# Side-chain changes in a nanobody against a Bacteroidota HD domain-containing protein

The nanobody studied here covered a largely helical surface of an HD domain-containing protein from Bacteroidota. Arginine, glutamine and hydrophobic side chains lined this surface, and neighboring loops extended it. All structures were modeled, and the effects on binding are estimates that have not been tested by experiment.

Target sequence: MPQTKLQLVYQHIVTKLQEELPVELSYHCARHTLDVFHQAQAIAEYEGIKDPEELLLLQVSALYHDSGFLQAYDQHEEKSCDLARADLPGFGFSPAQIETICGLILATKVPQVPQTKLQEILCDADLDYLGRNDFFQIGETLFQEFLSYGVLQDEVRWNQLQVRFLENHRFFTCFSKNNREKKKQKHLKLIKAKLTQPS

Starting nanobody: QVQLVEYGGGSVQAGGYLRLSCVASGSTSNIFGMGWYRQAPGKERELVASITDTGYIYYADSVKGRFTISRDNAKNTVYLQMNSLKPEDTAVYYCAADTLGPSPRSYWGQGTQVTVSS

Residues are numbered sequentially along each chain, without an antibody numbering scheme. At each step, a script made one change to the template, the best design up to that point, and the variant was compared with that template.

## S50N

The nanobody's S50, in CDR2, formed a hydrogen bond with the target's Q160. Replacing it with asparagine greatly reduced predicted binding. The variant could not be placed reliably on the target, so its contacts were unknown. Asparagine can also form hydrogen bonds, but its larger amide may not have fitted.

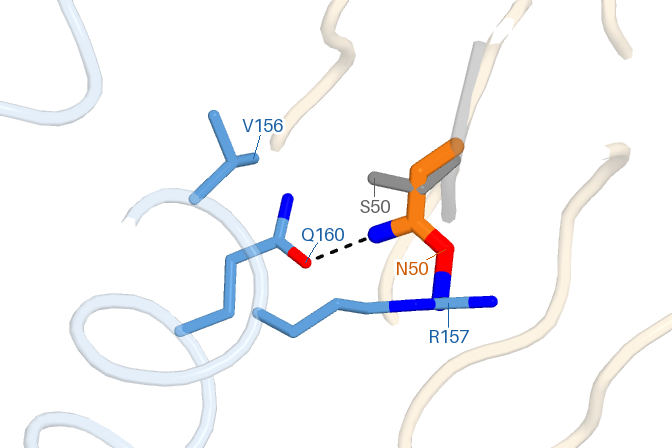
S50N beside target V156, R157 and Q160, with the old side chain in gray, the new one in orange and target residues in blue. Only one of the repeated predictions is pictured each time, with dashes for its possible hydrogen bonds; the text goes by what most predictions agree on, which may be fewer bonds.

## D98Y

In CDR3, D98 lay against the target's R157 and formed a salt bridge with it. With tyrosine here, the nanobody was predicted to bind far worse. No dependable model of the complex emerged, but losing the negative charge opposite the arginine was a plausible cause.

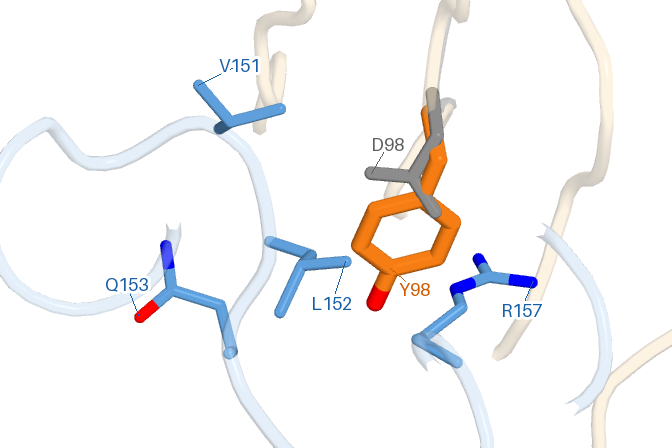
D98Y laid onto the template's pose, near target V151, L152, Q153 and R157.

## Y58R

Y58 of CDR2 rested on the target's V156 and was exchanged for arginine. Predicted binding fell sharply, and the binding orientation became uncertain. A flexible, charged side chain was probably a poor substitute for an aromatic ring over a hydrophobic valine.

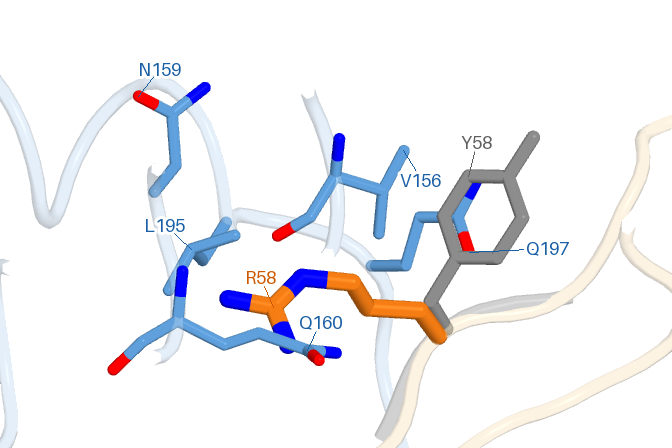
Y58R superimposed on the template's pose, with target V156, N159, Q160, L195 and Q197.

## R105K

R105, in CDR3, made a salt bridge with D74 on a target loop. The lysine variant was predicted to bind worse, and the starting design remained the template. Although still positive, K105 lost the bridge and only grazed the target's V151. Its shorter reach may explain the missing bridge, though that loss need not account for the whole decline.

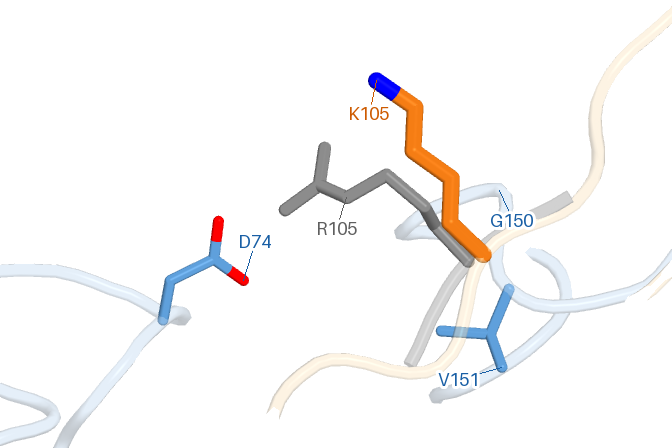
R105K with target D74, G150 and V151.

## S103N

The CDR3 residue S103 also touched the target's D74. Changing it to asparagine improved predicted binding, and this variant became the template.

N103 kept the contact with D74 and added a hydrogen bond to the backbone of the target's Q75. The surroundings of target R157 shifted too: it gained hydrogen bonds with the nanobody's G33 backbone and S50, and packed against S50 instead of D98. The benefit may have come from the amide's longer reach, this rearrangement, or both.

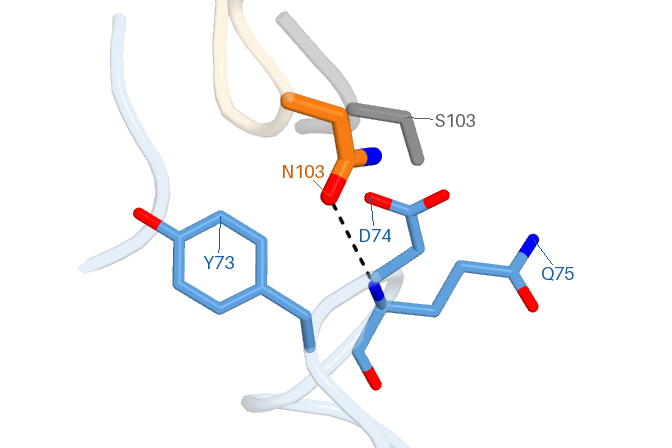
S103N beside target Y73, D74 and Q75.

## N103L

The newly introduced N103, which contacted target D74 and the Q75 backbone, was changed to leucine. Predicted binding improved again, and L103 was carried forward.

The leucine gave up those contacts to lie against the target's Y73, while the adjacent P104 settled onto target F146 and L161. The hydrogen bond from S50 to target R157 disappeared, as did the backbone-to-backbone bond from S106 to target V151. Better hydrophobic packing along CDR3 appeared to outweigh these polar losses.

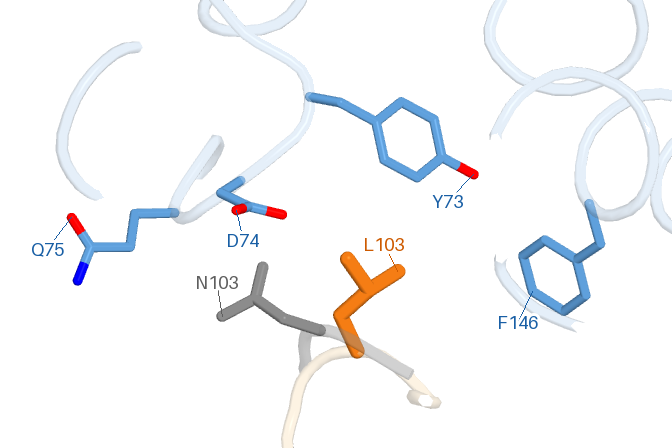
N103L with target Y73, D74, Q75 and F146.

## P104F

P104 of CDR3, now seated on the target's F146 and L161, was replaced by phenylalanine. The result was a large reduction in predicted binding. F104 touched target L161 and F165 but not F146, and L103 lost its hold on Y73. The compact, rigid proline had probably maintained a loop shape that let both residues pack.

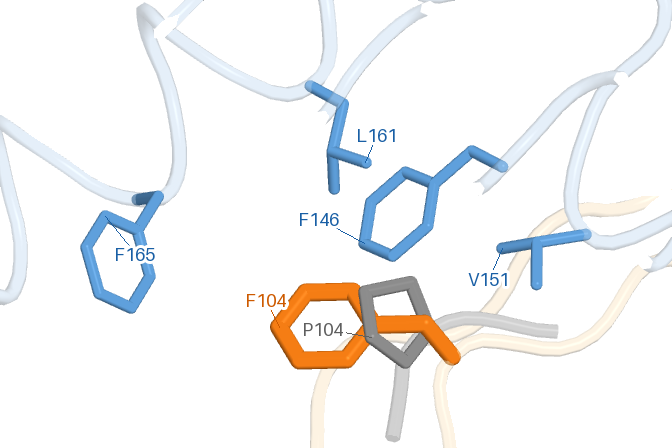
P104F among target F146, V151, L161 and F165.

## G33Y

G33, in CDR1, hydrogen-bonded to the target's R157 through its backbone. A tyrosine at this position was predicted to bind much worse, and no trustworthy pose was found. The close approach to the arginine may have left no room for a ring.

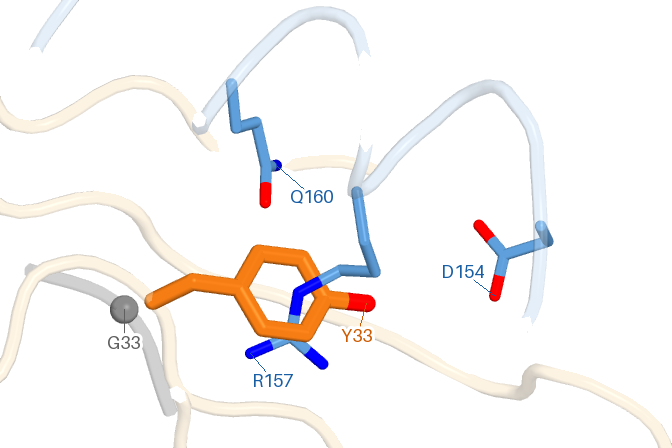
G33Y overlaid on the template's pose, near target D154, R157 and Q160.

## D98N

D98 of CDR3, still salt-bridged to the target's R157, was changed to asparagine. Predicted binding was greatly reduced, with no well-defined complex. Because asparagine is nearly the same size as aspartate but neutral, this result suggested that lost charge, rather than bulk alone, also lay behind the D98Y outcome.

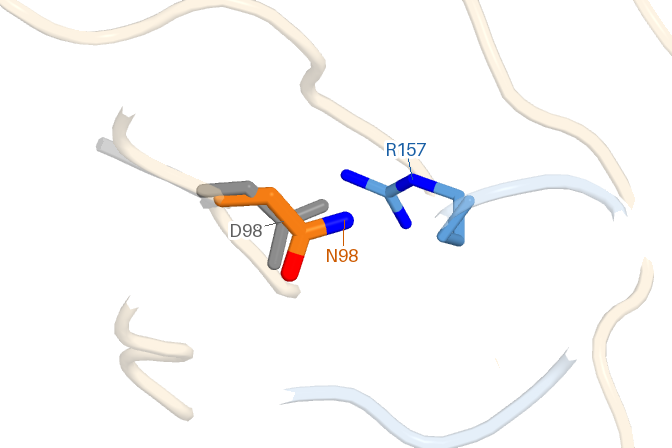
D98N placed on the template's pose, beside target R157.

## F32V

The ring of F32 in CDR1 spanned the target's Q160, L161 and R164. Substituting valine lowered predicted binding substantially. V32 reached only R164, which implied that hydrophobicity was insufficient without the breadth to cover this stretch of helix.

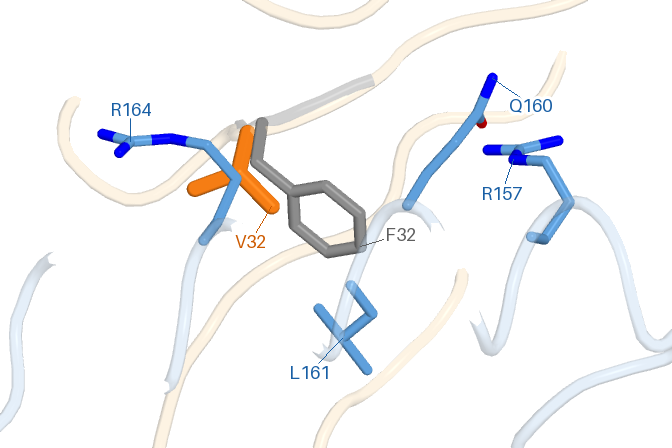
F32V with target R157, Q160, L161 and R164.

## L100Q

L100, in CDR3, leaned on the target's R164. Its glutamine variant was predicted to bind far worse and could not be positioned with confidence. Arginine offers a nonpolar stem as well as a charged tip, and leucine may have suited that surface better than a polar amide did.

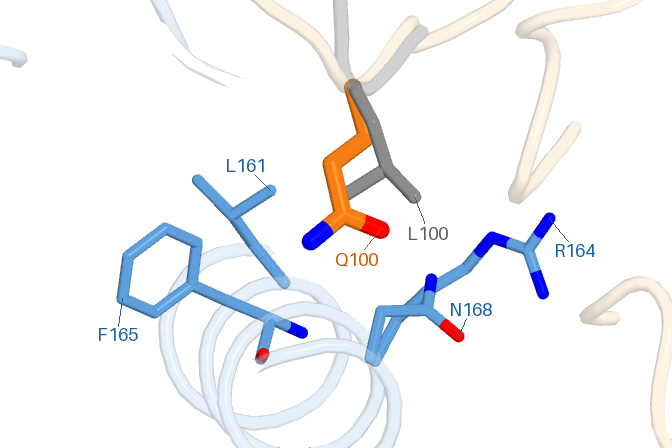
L100Q near target L161, R164, F165 and N168.

## L103V

L103 of CDR3, which lay against the target's Y73, was shortened to valine. Predicted binding dropped steeply. V103 still touched Y73, so the contacts did not explain the loss. Branching closer to the backbone might have strained the loop.

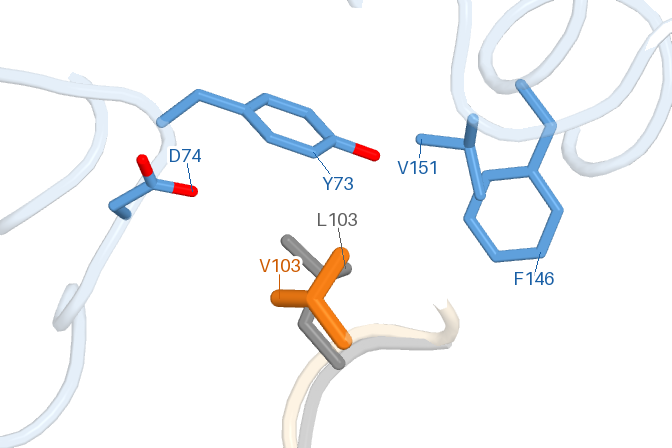
L103V with target Y73, D74, F146 and V151.

## A96V

At the base of CDR3, A96 made only glancing contact with the target's R157. Valine left predicted binding essentially unchanged and was not adopted. V96 packed against R157, as did the framework residue Y37, and S106 gained a hydrogen bond to the same arginine. The added contacts thus brought no evident benefit.

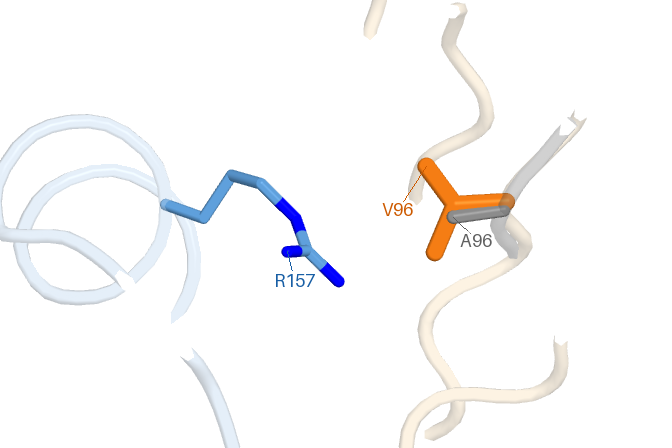
A96V beside target R157.

## R105K with L103 present

R105 of CDR3, still paired with the target's D74, was again changed to lysine, this time in the leucine-bearing template. Predicted binding stayed about the same, and the arginine was retained. As before, K105 lost the salt bridge and merely brushed target V151. The contacts did not explain the differing outcomes, although the repacked loop may have depended less on the bridge.

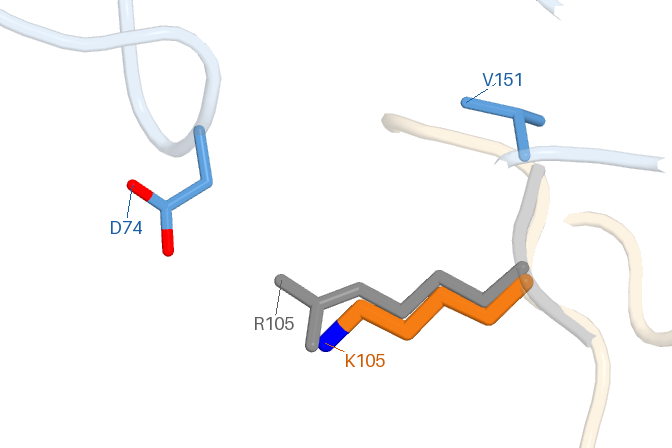
R105K in the L103 template, with target D74 and V151.

## G33F

G33 of CDR1, with its backbone hydrogen bond to the target's R157, was replaced by phenylalanine. This variant was predicted to bind far worse and had no reliable pose. Since rings with and without a hydroxyl fared alike, bulk or the loss of glycine's backbone freedom was the likely cause.

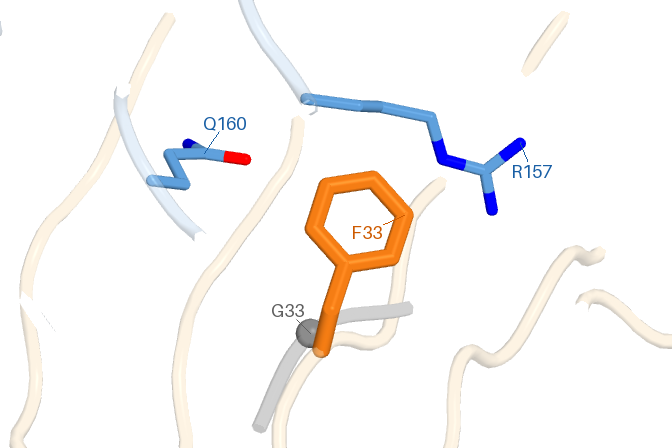
G33F laid onto the template's pose, near target R157 and Q160.

## The resulting design

The best design differed from the start only by S103L, reached by way of asparagine. It was predicted to bind far better than the starting nanobody, although confidence in its modeled interface was moderate.

Final nanobody: QVQLVEYGGGSVQAGGYLRLSCVASGSTSNIFGMGWYRQAPGKERELVASITDTGYIYYADSVKGRFTISRDNAKNTVYLQMNSLKPEDTAVYYCAADTLGPLPRSYWGQGTQVTVSS

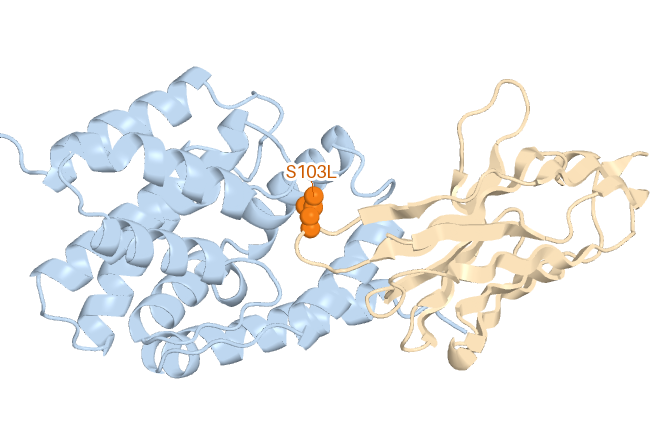
The final complex, with the target in pale blue, the nanobody in pale orange and the side chain changed by S103L as orange spheres.

## What the predictions favored

Along the target helix bearing V156, R157, Q160, L161 and R164, the predictions favored closely matched side chains. R157 called for a negative charge at nanobody position 98 and for glycine rather than a ring at 33. Q160 was better served by a small hydroxyl at 50 than by an amide. Broad aromatic residues at 32 and 58 covered the helix, and leucine at 100 suited R164. Further contacts, never varied, included the salt bridge from nanobody D53 to target R164 and the hydrogen bond from nanobody Y37 to target D154.

Beside that helix, the models preferred leucine at nanobody position 103 against target Y73, with proline at 104 on target F146 and L161. Arginine was the safer choice at 105, opposite target D74, although lysine was tolerated once L103 was present. Valine was tolerated at 96 without gain. The changes to avoid, by these predictions, were neutralizing 98, enlarging 33, 50 or 104, shrinking 32 or 103 to valine, and placing polar or charged side chains at 58 or 100.